A methionine on one of the target's strands lay in the midst of the binding site, with a tryptophan and a pair of histidines among the other residues presented to the binder. The target was a DUF3224 domain-containing protein from Jaapia argillacea MUCL 33604, possibly a single domain of it, and the binder was a 72-residue minibinder.

Target sequence: MPSIYTSTVMNKWDEDQTIEDTPRVTPAHAIFDLPEVKGKTATELIMSHLPDGNAAYVYAETITAEDFDGKKGSFIVQGSGIWDGKEHKATGTFEVVEGSGTGELKGIKGKGFSENTPKHGYRFEVTF

Starting binder sequence: GIRVLTESQLEFAVQVLVGEGVKVPPSDELAAILAEEGVEIVPPPARRVRHDRADPETAEAIAHLAEILARR

The predicted pose of the binder on its target:
Amino acid sequence: MPSIYTSTVMNKWDEDQTIEDTPRVTPAHAIFDLPEVKGKTATELIMSHLPDGNAAYVYAETITAEDFDGKKGSFIVQGSGIWDGKEHKATGTFEVVEGSGTGELKGIKGKGFSENTPKHGYRFEVTF
Amino acid sequence: GIRVLTESQLEFAVQVLVGEGVKVPPSDELAAILAEEGVEIVPPPARRVRHDRADPETAEAIAHLAEILARR
């Protein structure tokens, strides 16, 4: 199973912060750039902000890429993670939504992980 | 340089930099560094937060944070 990696570089973040209390649950929308696959995400998140400054989150996002292991297309992942607010690290997992692939990524399935070394990014373990 | 950032502006800039591979110190250490550089961190207004790295003010904040960290 090929292992594909891209860094995730925040491009846009839009979050409802009208409630300042912690704990709180807030919706967010984000775009991440995915340089190593010449792509970007369109991400919808639910953030659970904790009193200690950490967060847990769940999300679904469309990934569009011009060069995902040499292939062009899009697919959807759904996942969850934990944000360590002190160390600025995201740890989590996601799964490809079967049937979501388009173009040359039709049939993509598998899973992936949020990694922090050497950069914040995704490592995919997928088949086509 | 930028002298006042909201908490959300700081977090957005950190998220950009860590995605680009910049090592950002833990939050307590980062706060101390920013205080030494004369940067005040304030809470955001109780409003919807929208950040876009292409926004000139945001880009300047990201660049300023990167410069501060590069000197350390």
């Amino acid at each position: 199973m090929p292992s594909i990696y891209t860094s995730t570089v925040m491009n846009k973040w839009d979050e409802d912060q009208t409630i300042e209390d912690t704990p709180r649950v807030t919706p967010a929308h984000a775009i991440f750039d995915l340089p190593e696959v010449k792509g970007k995400t369109a991400t919808e998140l639910i953030m659970s902000h904790l009193p200690d400054g950490n967060a847990a989150y769940v999300y679904a996002e469309t990934i569009t890429a011009e060069d995902f292991d040499g292939k062009k297309g899009s697919f959807i992942v759904q996942g969850s993670g934990i944000w360590d607010g002190k160390e600025h690290k995201a740890t989590g997992t996601f799964e490809v939504v079967e049937g979501s692939g388009t173009g040359e990524l039709k049939g993509i399935k598998g899973k992936g992980f949020s990694e922090n070394t050497p950069k914040h990014g995704y490592r995919f373990e997928v088949t086509f | 340089g930028i002298r006042v950032l909201t908490e959300s502006q700081l977090e957005f800039a950190v998220q950009v930099l860590v995605g680009e591979g910049v090592k950002v110190p833990p939050s307590d250490e980062l706060a101390a560094i920013l205080a030494e550089e004369g940067v005040e961190i304030v809470p955001p207004p109780a409003r919807r937060v929208r950040h876009d790295r292409a926004d000139p003010e945001t880009a300047e904040a990201i660049a300023h944070l990167a410069e501060i960290l590069a000197r350390r």

All structures and all effects on binding described here came from computation, and none from experiment.

At the start, the binder's first helix lay across that methionine, M10, and the target's W83, H88 and H120. The following loop and the beginning of the second helix met the target's K86 to H88. Farther along, binder residues 48 to 53 ran beside the target's N11 to Q17, joined by backbone hydrogen bonds and salt bridges. Each mutant carried one replacement in the binder and was compared with the reference, the best design up to that point.

R47L was predicted to bind worse. The original arginine, in the loop before the binder's pairing strand, only grazed the target's Q17 and T18. With leucine, the position formed a backbone hydrogen bond to Q17, while binder R48 stopped leaning on the target's D14. These contacts did not clearly explain the loss, and the starting design remained the reference.

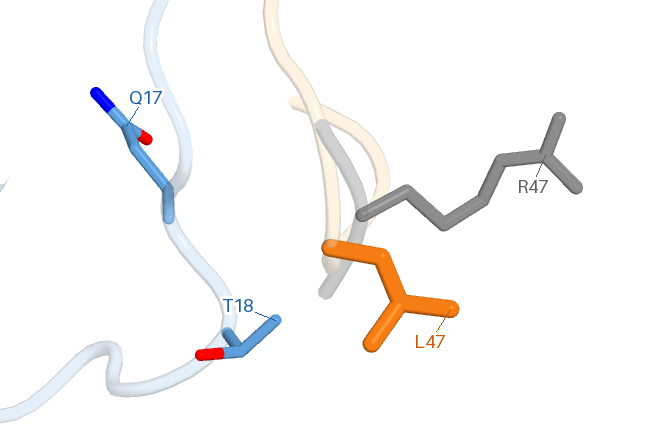
R47L beside the target's Q17 and T18, with the old side chain in gray, the new one in orange and target residues in blue. Each close-up shows one of several predicted models, with close polar atoms joined by dashes; the description keeps to bonds found in a majority of the models.

V18R left predicted affinity about the same. Valine, in the first helix, had rested against the target's H120 and shared a backbone hydrogen bond with it. Arginine reached instead to the target's H88, K89 and N116. Binder E11 and Q15 gained hydrogen bonds to H88, but E11 lost its bond to the target's W83 and binder V24 lost contact with H88. Gains and losses apparently cancelled, and valine stayed.

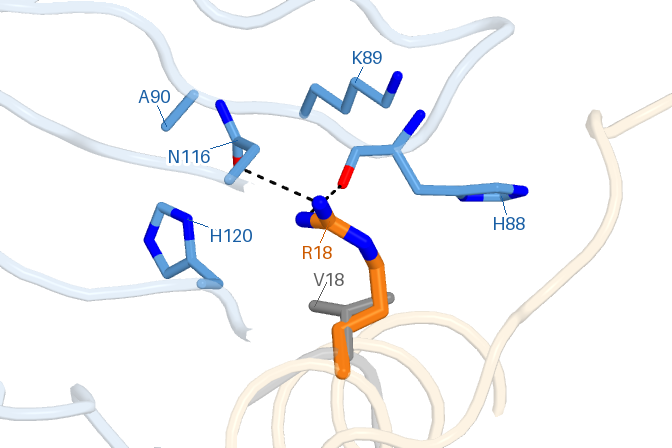
V18R among the target's H88, K89, N116 and H120.

F12I brought a large predicted loss. The phenylalanine projected from the first helix and lay along the target's M10, N11, K12 and W13. With isoleucine, the binder could not be placed reliably on the target. Isoleucine is hydrophobic too, so the broad, flat shape of the ring probably mattered.

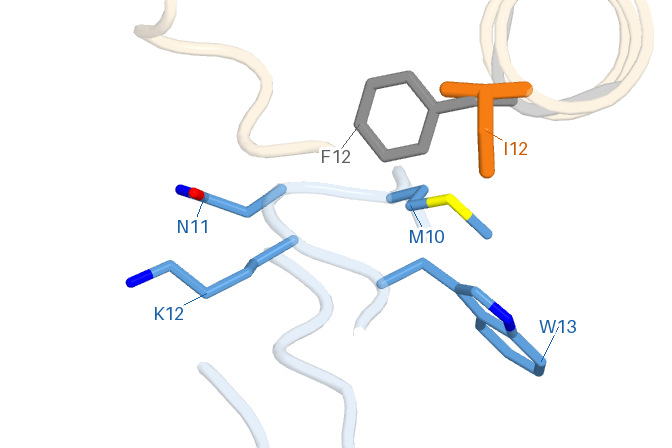
F12I at the target's M10, N11, K12 and W13.

D28E made little difference to predicted binding. Aspartate, in the second helix, had formed a salt bridge with the target's K86, whereas the longer glutamate found no lasting partner. Elsewhere, binder R47 gained contact with the target's T18, including a backbone hydrogen bond. The salt bridge was either of modest value or compensated for, and the replacement was not kept.

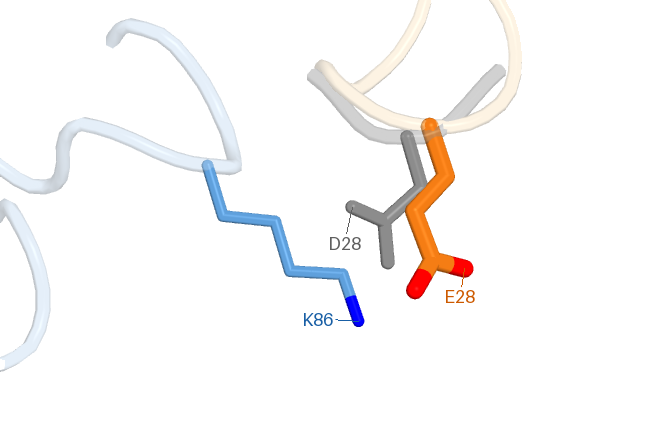
D28E near the target's K86.

F12A was expected to be a much weaker binder. Alanine removed the whole ring that had covered the target's M10 to W13, and no trustworthy complex emerged. A methyl group presumably could not reach across that surface.

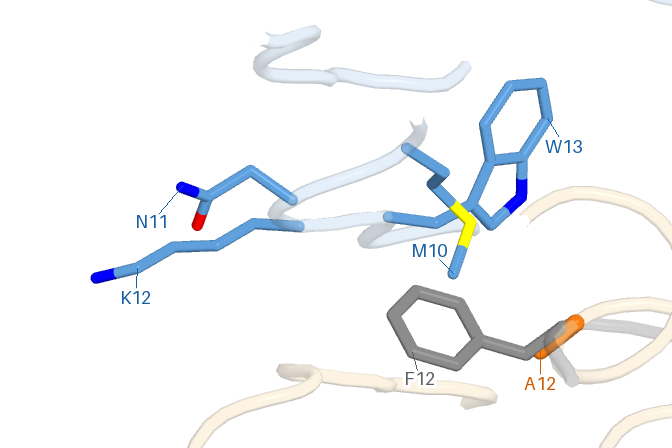
F12A facing the target's M10 through W13.

For Q15P, predicted affinity was far lower. Glutamine had sat against the target's M10 and W83, and the proline mutant had no dependable binding geometry. Proline lacks the amide hydrogen needed for helical hydrogen bonding, so it may have distorted the first helix as well as removing the glutamine's contacts.

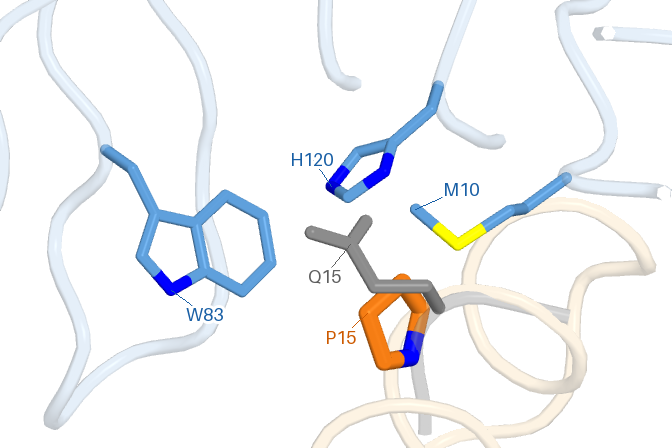
Q15P with the target's M10, W83 and H120.

F12Q was predicted to bind far worse, and the position of the binder was left uncertain. Glutamine has reach, but it offered a flexible polar chain where a rigid ring had met the target's M10 to W13. Length alone seemed unable to stand in for the ring.

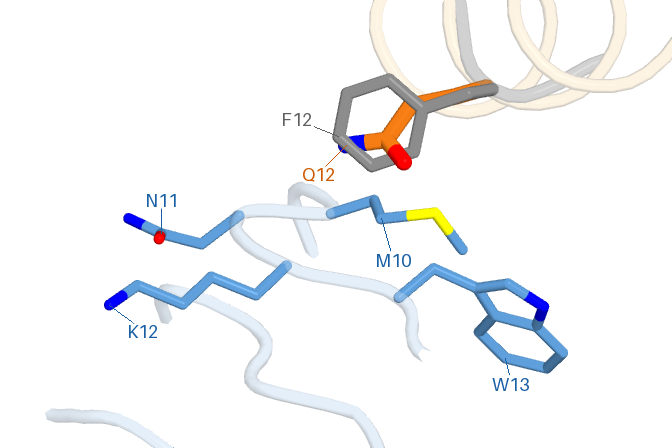
F12Q, laid onto the earlier design's pose, beside the target's M10 through W13.

G19A produced a large predicted loss. Glycine, in the first helix, lay just within reach of the target's S7 to V9, K119 and H120, and alanine also made only glancing contacts. Its neighbours changed more: binder V18 lost its backbone hydrogen bond to the target's H120, binder E20 came off the target's V9, and binder P26 came off the target's E87. The added methyl probably kept the helix from settling close. A residue with few contacts can matter for the room it leaves.

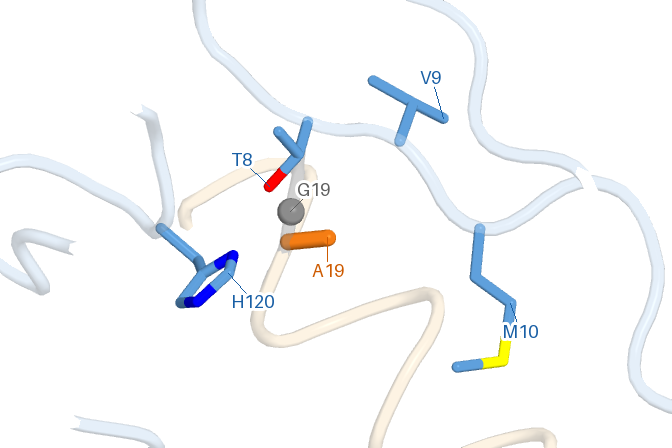
G19A among the target's T8, V9, M10 and H120.

With S27A, predicted affinity was essentially unchanged. Serine, at the start of the second helix, had touched the target's K86 and formed a backbone hydrogen bond with it. Alanine gave up the packing but kept the bond, suggesting that the hydroxyl contributed little. The reference retained serine.

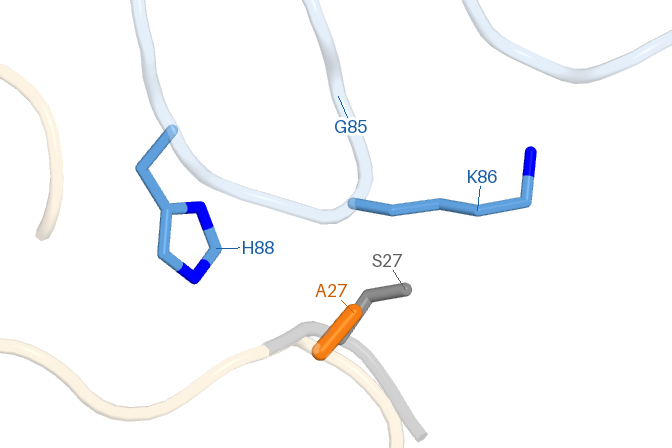
S27A next to the target's G85, K86 and H88.

R50K was predicted to bind about as well as the reference. Arginine, on the pairing strand, had both leaned on the target's D14 and formed a salt bridge with it. Lysine kept the contact and the positive charge but not the bridge. Binder R48 also stopped resting on D14, and binder E11 lost its hydrogen bond to the target's W83. None of these interactions appeared essential, and arginine stayed.

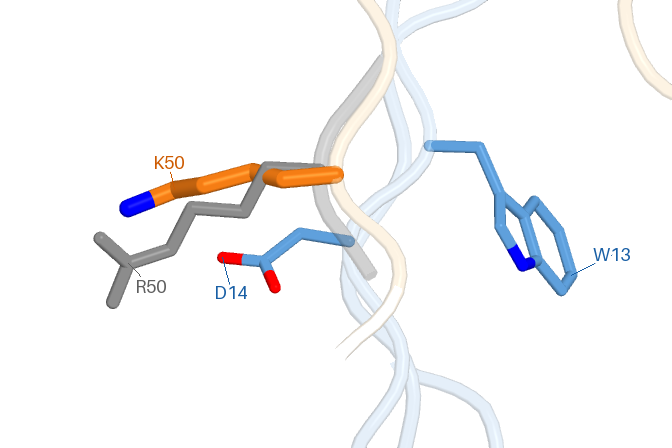
R50K by the target's W13 and D14.

E20D was expected to be a weaker binder. Glutamate had lain against the target's V9, but aspartate, one methylene shorter, only brushed V9 and K119. Binder V18 lost its backbone bond to the target's H120 and binder R48 its packing with D14, although binder R53 gained a hydrogen bond to the backbone of the target's M10. With the charge unchanged, the likely cause was a side chain too short to cover the valine.

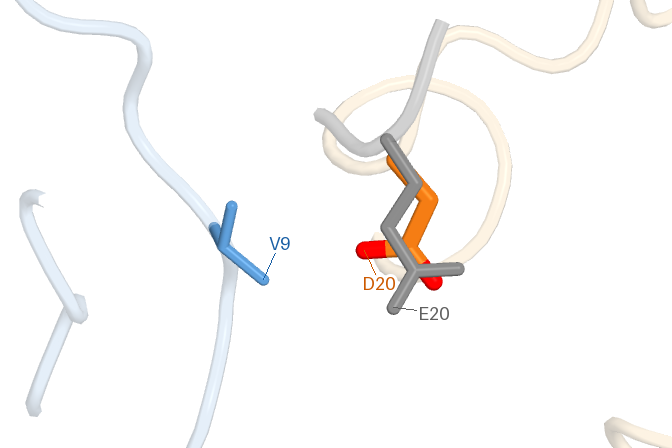
E20D opposite the target's V9.

Predicted affinity was far lower for F12S. Small, polar serine offered little to replace the ring's contacts with the target's M10 to W13, and the modelling did not settle on a complex. Like isoleucine, alanine and glutamine, it pointed to a need for a large, flat side chain here.

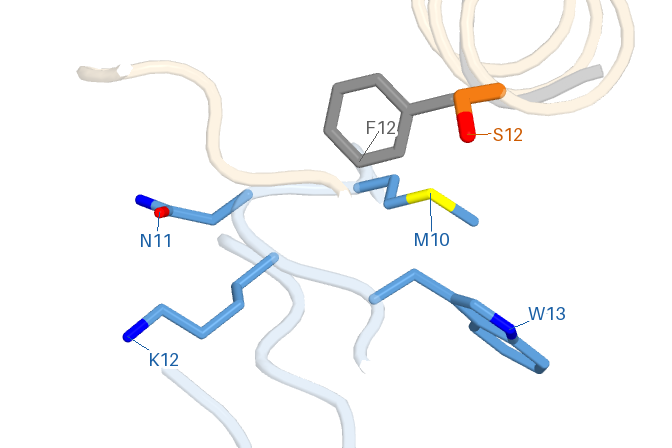
F12S alongside the target's M10 through W13.

Q15N gave a predicted gain and became the reference. Asparagine lay against the target's M10 and W83, just as glutamine had, so the contacts did not reveal the reason. Possibly the shorter amide fitted the space more comfortably, while retaining the backbone hydrogen that proline lacked.

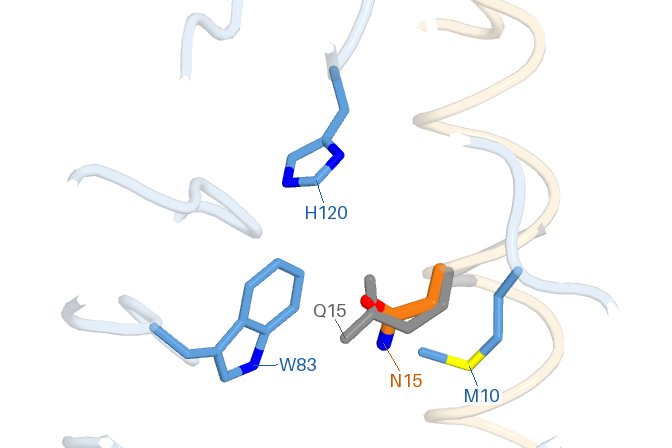
Q15N amid the target's M10, W83 and H120.

V49R, made in the Q15N reference, had no clear effect on predicted binding. Valine and arginine each formed a backbone hydrogen bond with the target's E15 and rested against its Q17. That such different side chains behaved alike suggested that this strand position worked largely through its backbone. Valine was retained.

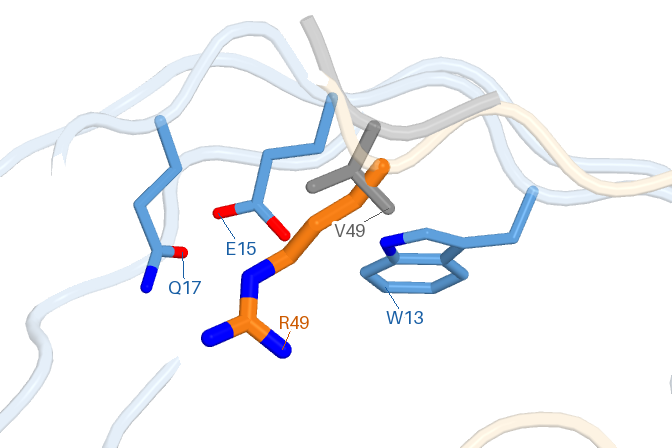
V49R beside the target's W13, E15 and Q17.

G19I was predicted to bind much worse. Where glycine had passed close to the target's S7 to V9, K119 and H120, isoleucine introduced a bulky branched group, and no reliable bound arrangement was found. Together with the alanine mutant, this suggested that there was no room for a side chain.

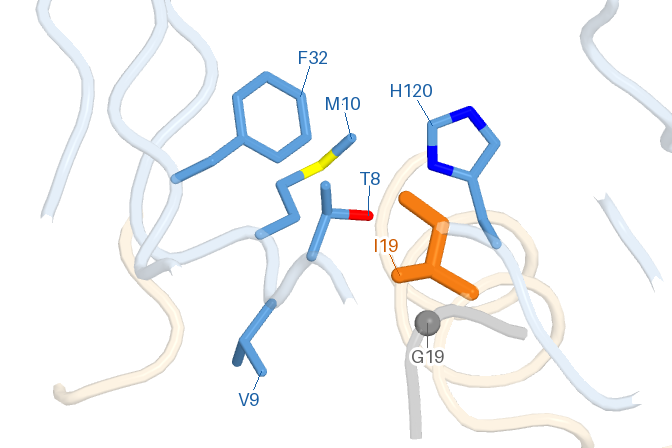
G19I surrounded by the target's T8, V9, M10, F32 and H120.

For E20R, predicted affinity was higher, and this mutant, which also carried Q15N, became the reference. Arginine lay against the target's V9 as glutamate had, consistent with a need for the length that aspartate lacked. The new contacts arose elsewhere: binder S27 again rested on the target's K86, and binder R53 gained a salt bridge to the target's D33 and a hydrogen bond to the M10 backbone. That hydrogen bond had also appeared with E20D, so it was unlikely to explain the gain alone. The charge reversal may have helped, though R20 formed no salt bridge with the target itself.

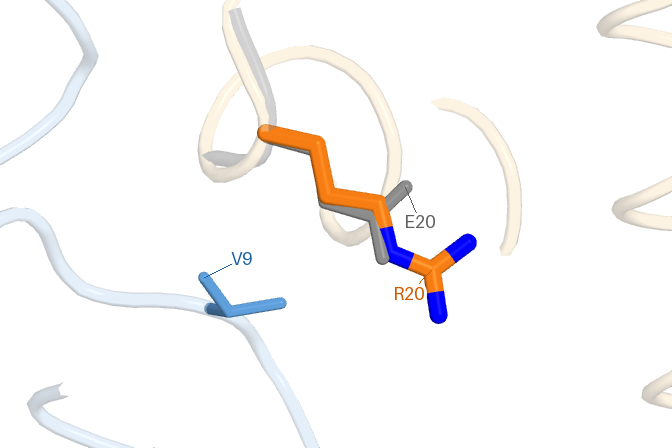
E20R against the target's V9.

R47G was expected to be a stronger binder and was kept. In the Q15N/E20R reference, the arginine formed a backbone hydrogen bond with the target's Q17 and touched its T18. Glycine preserved the bond and dropped the T18 contact. Leucine had made the same bond with a predicted loss, albeit in the starting design, so the advantage may have come from glycine's freer backbone easing the loop into the pairing strand.

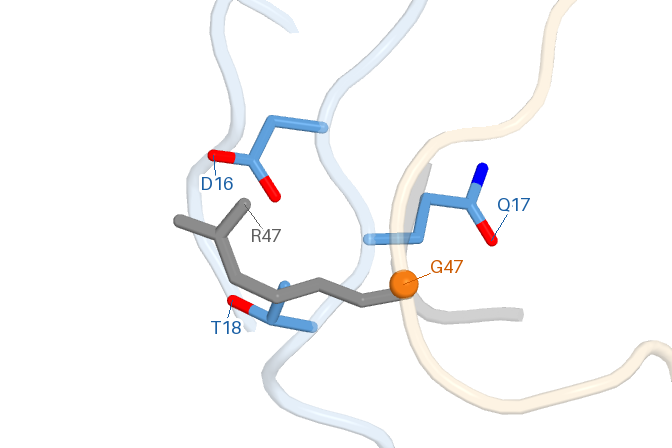
R47G along the target's D16, Q17 and T18.

The best design overall was Q15N/E20R/R47G. It was predicted to bind far better than the start, and its interface was modelled with confidence.

Final binder sequence: GIRVLTESQLEFAVNVLVGRGVKVPPSDELAAILAEEGVEIVPPPAGRVRHDRADPETAEAIAHLAEILARR

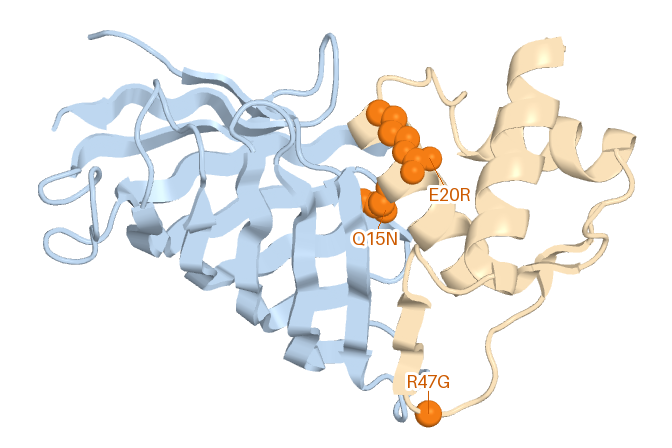
The final complex, with the target in pale blue, the binder in pale orange and the side chains that differ from the start as orange spheres.

Against this target, the predictions favored a helix seated closely over M10, together with a strand paired along the target's N11 to Q17. On the binder's helix, they favored phenylalanine at 12 to cover the target's M10 to W13, asparagine at 15 against M10 and W83, glycine at 19 to allow a close approach, and a long side chain at 20 against V9, with arginine the best of those tried. Glycine was preferred at binder position 47, leading into the strand. That strand held backbone hydrogen bonds to the target's N11, W13 and E15, while binder R48 and R50 formed salt bridges with the target's D14, D52 with K12, and R53 with D33, though most of these pairs were not tested directly. Binder positions 18, 27, 28, 49 and 50 each tolerated the one replacement tried. The predictions argued against losing the ring at 12, adding a side chain at 19, or placing proline at 15, aspartate at 20 or leucine at 47.